An alanine in a loop between two strands is the most distinctive residue at this site on the target, a bacterial DUF302 domain-containing protein. With only a methyl group for a side chain, it leaves its backbone within reach of a partner, here a helical minibinder of 93 residues. All structures and outcomes are computed rather than measured, with each mutation judged by how a structure prediction model rates the interface.

Target sequence: MHNNYGFGKTVAGSFDDAVAKVTQELGKEGFGVLTEIDVAATLKKKLNRDMPPYKILGACNPPFAAQALDAEPSIGLLMPCNVVVRQDAAGVHVEFLDPVALFQMTGRAEIGPLANEVRARLDRVFAAL

Starting binder: SEFRELLRKLRRAKSGDEVGNLGWKFAKMVERGVSKRELREFLNAVREAVRRGVYSKEDAINQFKNLMKKLRELKDKELLKVAEEVFKKLLNQ

A model of the two together, with the target as the first chain:
């Protein structure tokens, strides 16, 4: 995939396997999945519209979240770190929000090191998929 | 028609993600029934997306394999033969 706000890769296995695997690897890096949005199910229910399997996972590392909120109470608008799992004709894709790109929007230099640490942990999750 | 619009979007696709999503929609059409001509046209348009550099050859191979698996599950031997014929062309390009 090619954009300036996320990174990800195609993974082997089923959609459900990918959700389980990324959740497990996030947990190893201190991220709990606090929210889950089943986008495909929601659009089917609300619009009677079929689309590929698509879930948004809200991943949160509580110590990092606390530090971010201490620095900028409004930063909750940019949290949690969203992870997308989606399927298409070629397979299952797991995608991560790039926290460095996102937190640069705040203009707060003190958040940069935190964003870099979150990114490093997400890179390890990515590598383990 | 639904198929002609899907094919038009595929031929204009600017990203591999678009091609992948259009392929998923086409696989749903296959479940409801498509002609041999529609299958061949769609799969050849996927091959052209690879030639244009819009879609990776690896993703296209996976898309073909997934569709052939679906056709085997549906027991549609005639469409499976068509998909296999076009798949050979993909592998050789």
């Amino acid at each position: 995939m090619h954009n300036n706000y996320g990174f990800g890769k195609t993974v082997a296995g089923s959609f459900d396997d990918a959700v389980a695997k990324v959740t497990q690897e996030l947990g190893k890096e201190g991220f709990g999945v606090l929210t889950e949005i089943d986008v495909a199910a929601t659009l089917k229910k609300k619009l009677n519209r079929d689309m590929p399997p698509y879930k948004i996972l809200g991943a949160c590392n509580p110590p990092f979240a606390a530090q971010a909120l201490d620095a900028e109470p409004s930063i909750g608008l940019l949290m949690p770190c969203n992870v997308v799992v989606r399927q298409d004709a070629a397979g299952v894709h797991v995608e991560f929000l790039d926290p460095v790109a996102l937190f640069q929007m705040t203009g707060r230099a003190e958040i940069g090191p935190l964003a870099n640490e979150v990114r490093a942990r997400l890179d390890r999750v990515f590598a383990a998929l | 028609s639904e198929f002609r619009e899907l094919l038009r979007k595929l031929r204009r696709a600017k990203s591999g993600d678009e091609v992948g999503n259009l392929g998923w929609k086409f696989a749903k059409m296959v479940e409801r029934g498509v002609s041999k001509r529609e299958l061949r046209e769609f799969l050849n348009a996927v091959r052209e997306a690879v030639r244009r550099g819009v879609y990776s050859k690896e993703d296209a191979i996976n898309q073909f394999k997934n569709l052939m698996k679906k056709l085997r599950e549906l027991k549609d031997k005639e469409l499976l033969k068509v998909a296999e014929e076009v798949f050979k062309k993909l592998l050789n390009q």

That alanine is the target's Ala89, flanked by Asp88 and Ala90. Nearby are the target's Arg86, on a strand, and a second loop carrying Asp50, Met51 and Pro52. The binder faces them with helices 2 and 4. Each step mutates the binder and is compared with the current lead, the best design so far, which at first is the starting sequence.

Step 1 combines Asp17→Thr and Tyr55→Gln. On helix 2, Asp17 forms a salt bridge with the target's Arg86, though it also lies near the like charges of Asp88 and Glu95. Tyr55, in a binder loop, grazes the target's Ala90. The pair ranks worse, and the model cannot place the binder with confidence. Losing either the charge or the aromatic ring could be responsible.

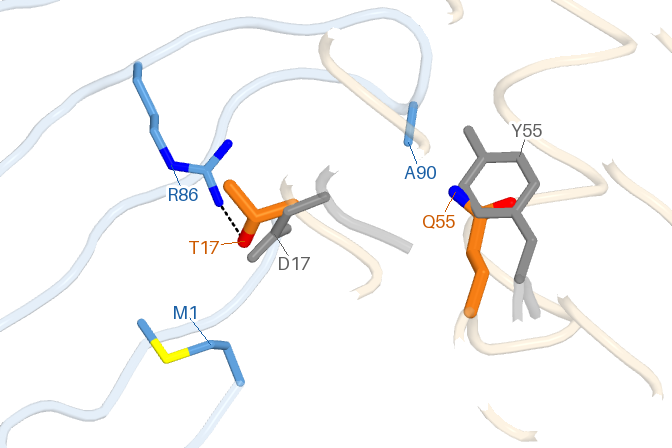
Asp17→Thr and Tyr55→Gln, with old side chains in gray, new ones in orange, and the target's Met1, Arg86 and Ala90 in blue. Here and below, any dashes link polar atoms that lie close in one sampled model; the description keeps to bonds found in a majority of the models.

Step 2 changes the same positions with Asp17→Arg and Tyr55→Phe, reversing the charge that pairs with Arg86 and removing a hydroxyl from the ring beside Ala90. This is predicted to be very damaging, and no reliable binding mode emerges. Repulsion between the two arginines is plausible, but the tyrosine mutation may contribute.

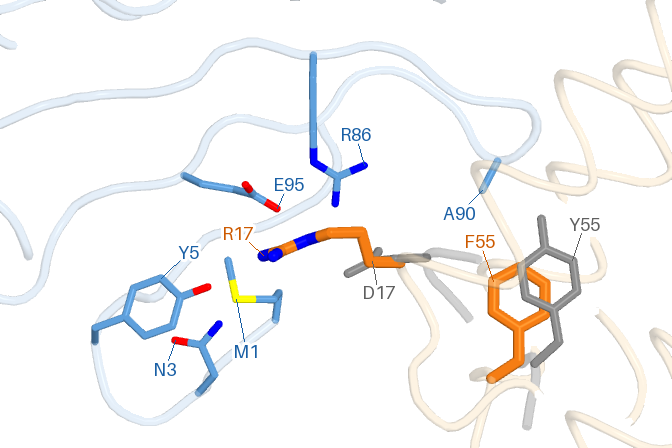
Asp17→Arg and Tyr55→Phe, with target residues including Arg86, Ala90 and Glu95.

Step 3 is Gly20→Met. This glycine on helix 2 makes a backbone-to-backbone hydrogen bond with the target's Ala89. The variant ranks far worse and has no convincing placement. Such a bond brings the two main chains close together, so an added side chain may hinder their approach.

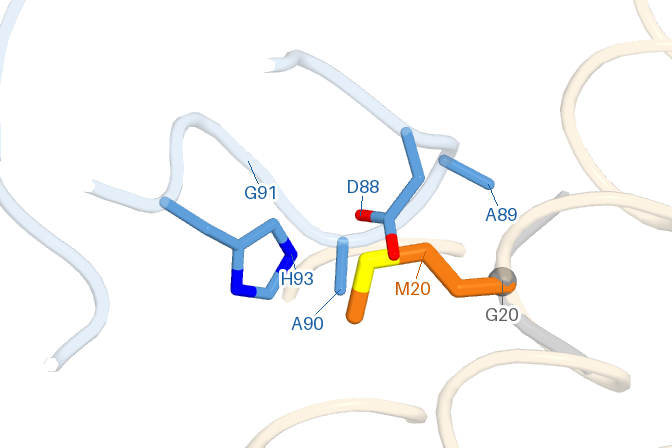
Gly20→Met laid onto the earlier design's pose, beside the target's Asp88, Ala89, Ala90, Gly91 and His93.

In step 4, Gly20→Ala adds just a methyl group at that hydrogen bond and comes with Trp24→Gln. One helical turn along, Trp24 rests against the target's Asp50, Met51, Pro52 and Asp88. The prediction is severe damage, with the binder's position left uncertain. Glutamine cannot supply the broad, flat surface of an indole ring, although the methyl could also be at fault.

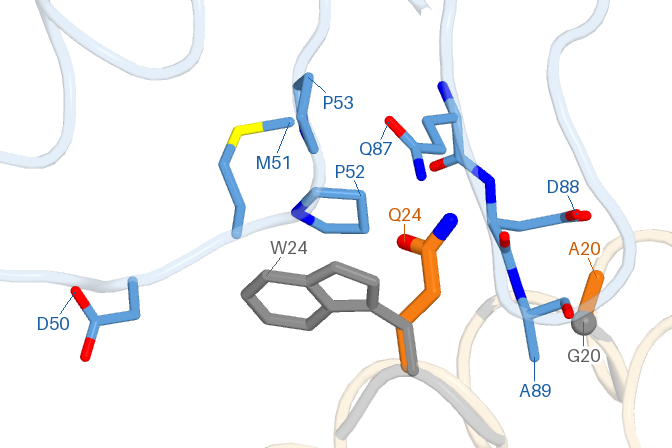
Gly20→Ala and Trp24→Gln laid onto the earlier design's pose, with target residues including Met51, Pro52, Asp88 and Ala89.

Step 5 introduces Gly23→Asn on helix 2 and Gln63→Asn on helix 4. Gly23 only brushes the target's Ala89, while Gln63 packs against it. Together the mutations rank much worse, and the model finds no dependable complex. One asparagine may crowd the alanine, or the other may be too short to reach it.

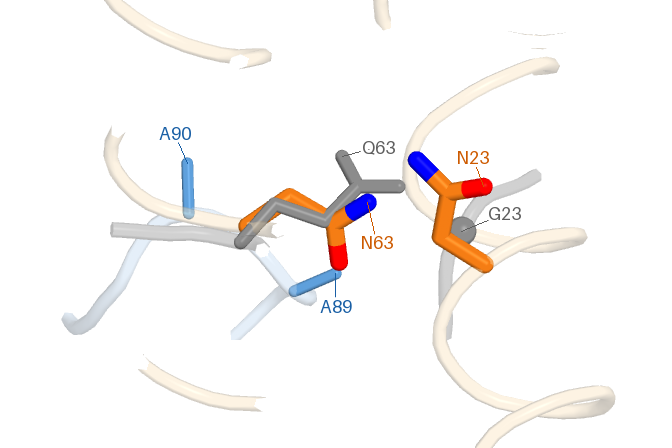
Gly23→Asn and Gln63→Asn near the target's Ala89 and Ala90.

Step 6 pairs Trp24→Ile with Gln63→Met, replacing the ring over the target's Met51 and Pro52 and the amide beside Ala89. This is predicted to be highly damaging, and the docking becomes uncertain. Isoleucine is hydrophobic but compact and branched, so it may cover too little of the tryptophan's footprint. The effect of the methionine cannot be separated here.

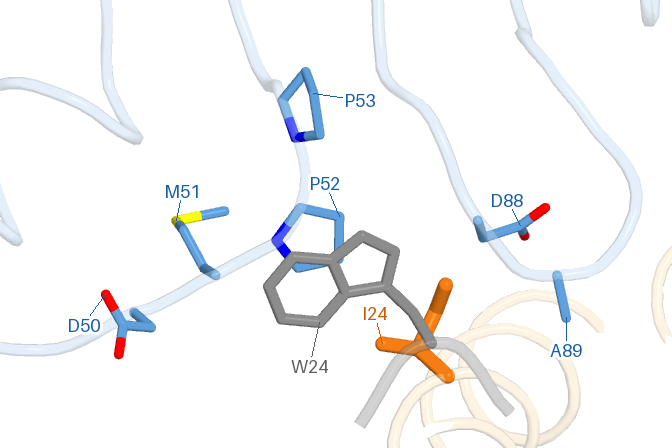
Trp24→Ile, with target residues including Asp50, Met51, Pro52 and Asp88.

Step 7 is Ala27→Phe, at a helix 2 position that has no consistent contact with the target. The variant ranks better and becomes the current lead. Phe27 packs against the target's Ala89, probably because the ring spans a gap that a methyl could not. Since this mutation is made alone, the gain belongs to it.

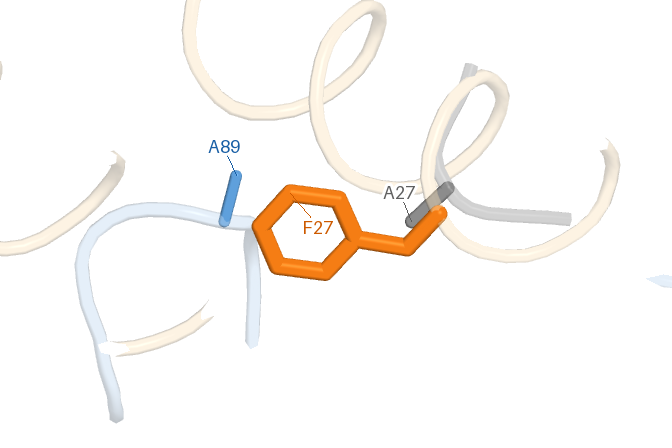
Ala27→Phe beside the target's Ala89.

Step 8 tries Tyr55→Leu with Asn62→His. Tyr55 lightly touches the target's Ala90, and Asn62 packs against it from helix 4. The result ranks far below the current lead, without a trustworthy pose. Histidine's ring may fit poorly beside Ala90, or the binder's loop may need its tyrosine.

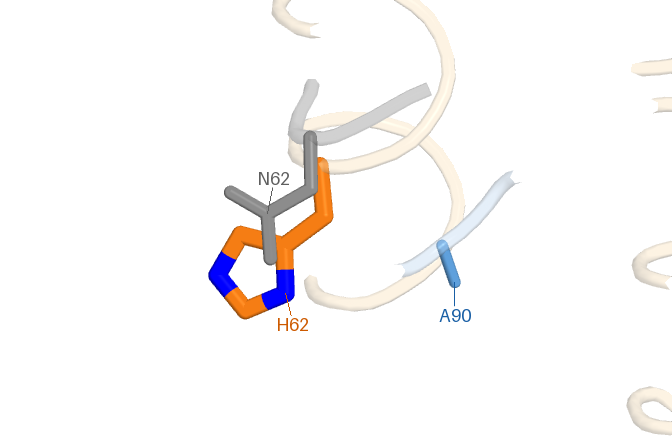
Asn62→His beside the target's Ala90.

In step 9, Phe27→Leu exchanges the ring on the target's Ala89 for a smaller aliphatic group. The exchange is predicted to be damaging, so phenylalanine stays. Leu27 still packs against Ala89, which suggests that the size and shape of the covering surface matter as well as the contact itself.

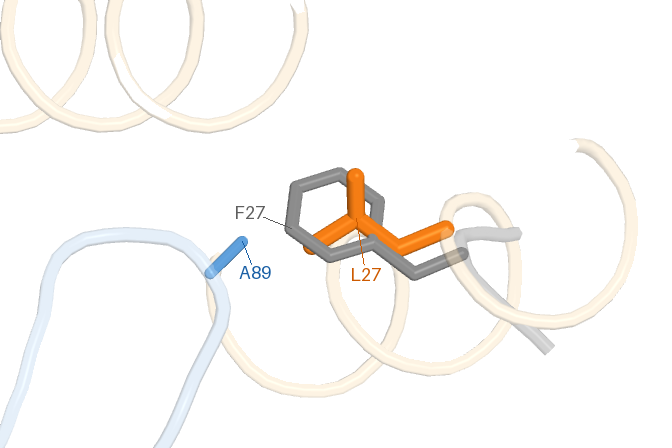
Phe27→Leu beside the target's Ala89.

Step 10 is Asn21→Arg on helix 2, where the asparagine skims the target's Pro52, Gln87 and Asp88. The mutation is predicted to be tolerated, with no clear gain, and is not kept. Arg21 makes only a glancing contact with Asp88. A positive charge near an acid does not guarantee a salt bridge, and none appears here.

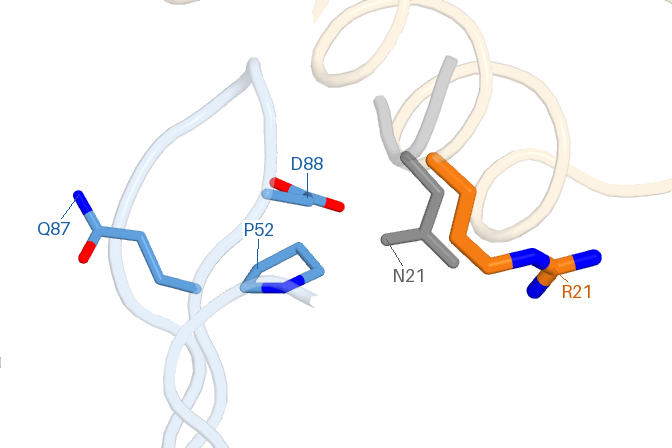
Asn21→Arg near the target's Pro52, Gln87 and Asp88.

Step 11 combines Asp17→Asn and Gln63→Leu. In the current lead, Asp17 pairs with the target's Arg86 while lying close to Asp88, and Gln63 leans on Ala89. The ranking is essentially unchanged, as is the current lead. Asn17 hydrogen-bonds to Arg86, and Leu63 keeps the packing on Ala89. The salt bridge thus appears dispensable, perhaps because removing the charge also relieves repulsion from Asp88.

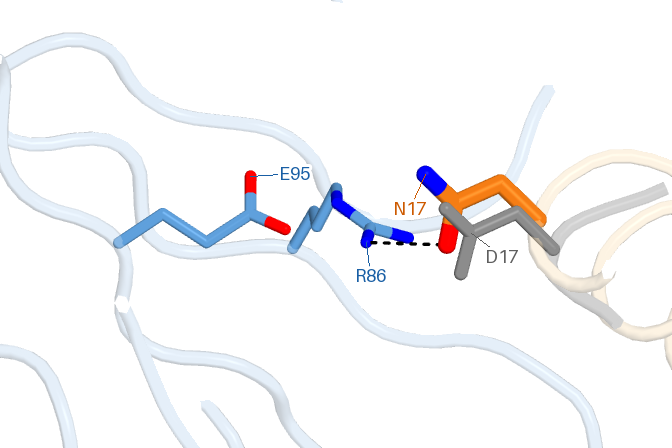
Asp17→Asn near the target's Arg86 and Glu95.

Step 12 makes Gly20→Lys, at the backbone hydrogen bond to the target's Ala89. It ranks worse. The bond survives and Lys20 packs against Asp88 and Ala90, but the binder's Asp17 loses its salt bridge to Arg86 and its proximity to Asp88. A side chain can therefore be accommodated here, apparently at the cost of shifting the neighboring interface.

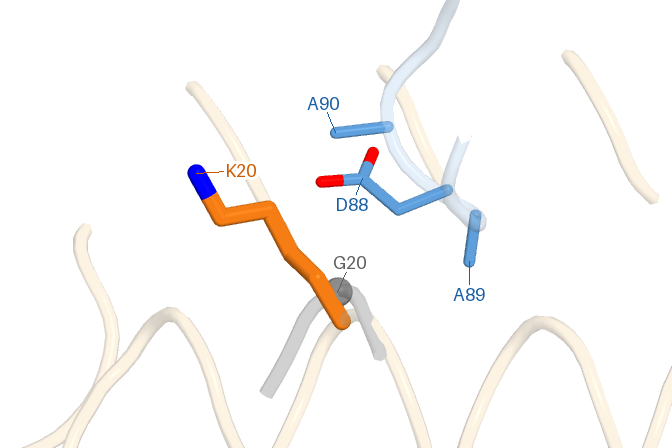
Gly20→Lys beside the target's Asp88, Ala89 and Ala90.

Step 13 brings together Phe27→Arg and Asn62→Tyr, whose original side chains lie against the target's Ala89 and Ala90, respectively. Heavy damage is predicted, and the model settles on no credible arrangement. A charged group is a poor chemical match for an alanine methyl, and tyrosine may be too bulky at position 62. Either could explain the loss.

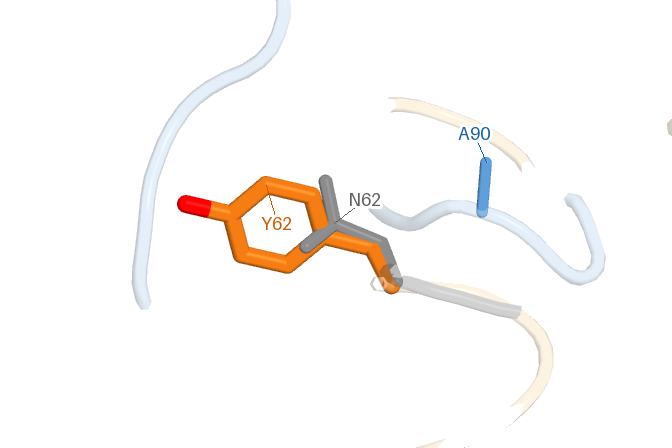
Asn62→Tyr laid onto the earlier design's pose, beside the target's Ala90.

Step 14 alters helix 4 with Asp59→Asn and Gln63→Asp. Asp59 packs against the target's Ala90, and Gln63 against Ala89. The variant ranks far worse and cannot be positioned reliably. As in step 5, position 63 receives a short polar side chain that may cover the alanine poorly, though once more a second mutation clouds the reading.

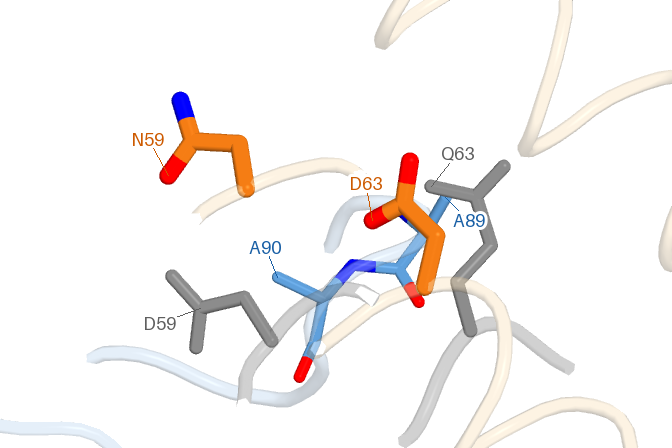
Asp59→Asn and Gln63→Asp near the target's Ala89 and Ala90.

Step 15 consists of Ser15→Thr, in a binder loop with no stable target contact, and Gln63→Phe, against the target's Ala89. The pair ranks about level with the current lead and is not carried forward. Thr15 likewise makes no lasting contact, while Phe63 packs on Ala89. Position 63 seems able to accept a large nonpolar group.

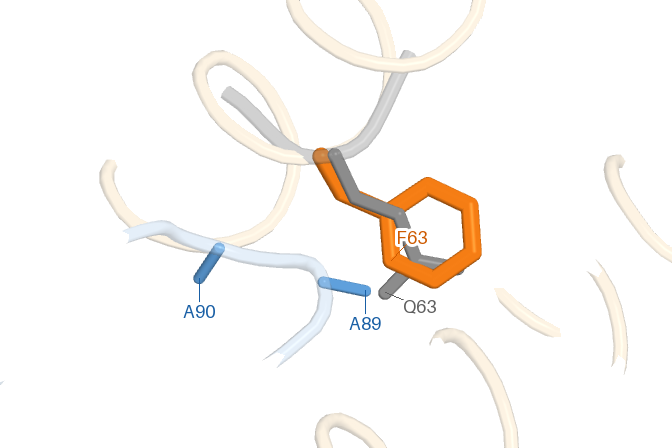
Gln63→Phe near the target's Ala89 and Ala90.

Step 16 makes Asp17→Glu and Asn21→Met. Asp17 is salt-bridged to the target's Arg86 and close to Asp88, while Asn21 has only faint contacts with Pro52, Gln87 and Asp88. The combination is predicted to be advantageous, and both mutations enter the current lead. Glu17 gives up the salt bridge, hydrogen-bonds to the backbone of the target's His2, and lies near the like charge of Glu95. Met21 packs on Pro52, a natural match between a flexible nonpolar chain and a nonpolar ring. Either new contact could account for the gain.

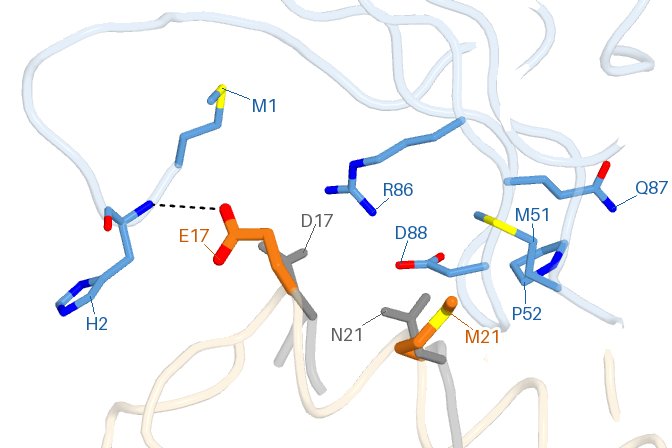
Asp17→Glu and Asn21→Met, with target residues including His2, Pro52, Arg86 and Asp88.

Step 17 joins Trp24→Gly to Asn62→Tyr. Trp24 covers the target's Asp50, Met51, Pro52 and Asp88, and Asn62 contacts Ala90. The design ranks much worse, with no secure placement. Glycine removes the whole packing surface and tends to destabilize helices, but the tyrosine, also present in step 13, may share the blame.

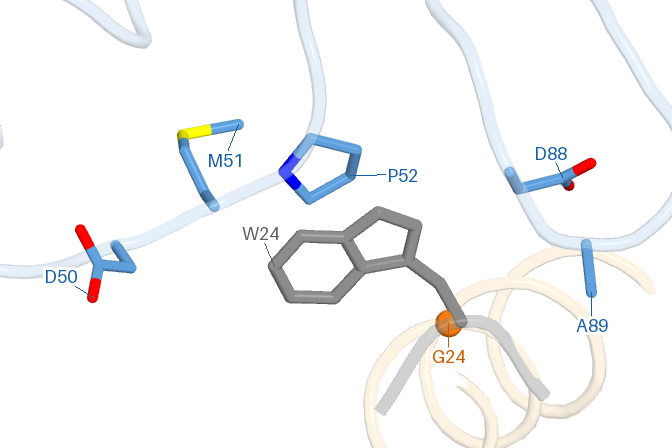
Trp24→Gly laid onto the earlier design's pose, with target residues including Asp50, Met51, Pro52 and Asp88.

Step 18 is Gly20→Asp, again at the main-chain contact with the target's Ala89. It is predicted to be severely damaging, and confidence in the pose is lost. The carboxylate would probably add repulsion from the target's Asp88 to the difficulty of fitting a side chain here. Lysine's opposite charge might help explain its milder penalty, though it was tested in an earlier lead.

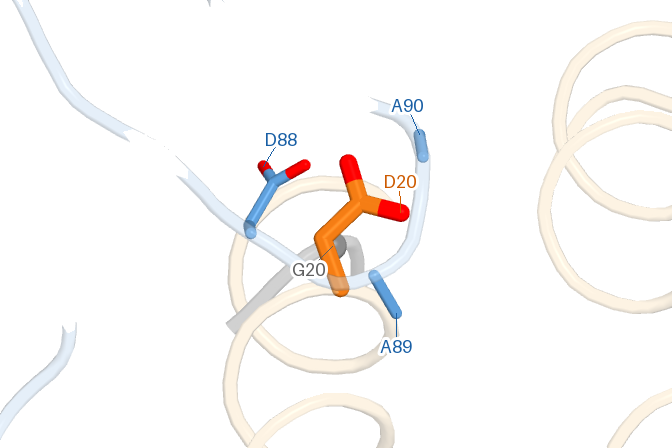
Gly20→Asp beside the target's Asp88, Ala89 and Ala90.

Step 19 combines Glu17→Ser and Gln63→Met. Glu17 hydrogen-bonds to the backbone of the target's His2 and sits near Glu95, while Gln63 packs on Ala89. The pair ranks better, and both mutations are kept. Ser17 just touches Arg86 and Asp88, Met63 packs against Ala89, and the binder's Trp24 no longer rests on Asp88. Relief of charge repulsion and a more nonpolar cover for the alanine are both plausible reasons, and neither is isolated. The presence of Met63 in this improved design also points to Trp24→Ile as the likelier problem in step 6.

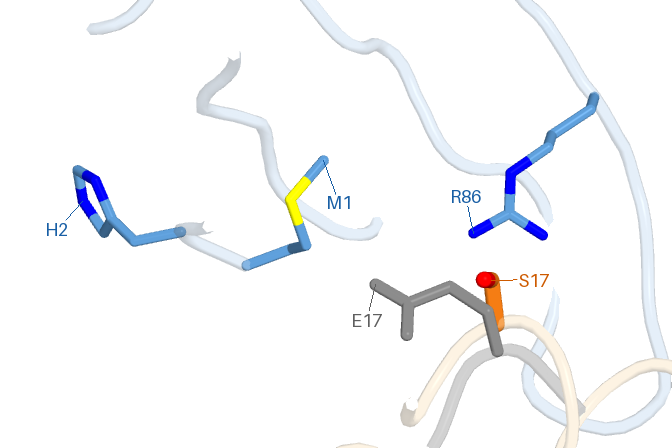
Glu17→Ser near the target's Met1, His2 and Arg86.

This design is the best overall. It carries Asp17→Ser, Asn21→Met, Ala27→Phe and Gln63→Met, ranks far better than the start, and has a confidently predicted interface.

Final binder: SEFRELLRKLRRAKSGSEVGMLGWKFFKMVERGVSKRELREFLNAVREAVRRGVYSKEDAINMFKNLMKKLRELKDKELLKVAEEVFKKLLNQ

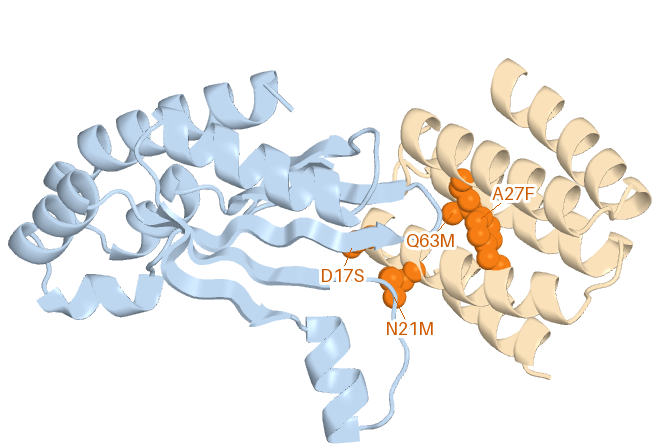
The whole final complex, with the target in pale blue, the binder in pale orange, and side chains that differ from the start as orange spheres.

The predictions favor a binder that surrounds the target's Ala89 with nonpolar side chains while hydrogen-bonding to its backbone. The binder's Gly20 and Asn66 supply those bonds, although Asn66 was never varied. Glycine is preferred to every replacement tried at position 20. At position 27, phenylalanine outranks both alanine and leucine. Position 63 accepts glutamine, leucine, phenylalanine or methionine, with methionine in the best design, whereas asparagine and aspartate appear only in poorly ranked pairs.

Around this center, the predictions favor a broad aromatic side chain, Trp24, over the target's Met51 and Pro52, with the nonpolar Met21 also on Pro52. The binder's Asp59 and Asn62 pack against the target's Ala90, and Asp59 also hydrogen-bonds to its Thr10. Position 17 can be small and neutral, with no need for a salt bridge to Arg86. The clearest things to avoid are a side chain at position 20 and a smaller one at position 27. Replacing Trp24 or Tyr55, placing a ring at position 62, or putting arginine at position 17 or 27 also looks unfavorable, though that evidence comes entirely from paired mutations.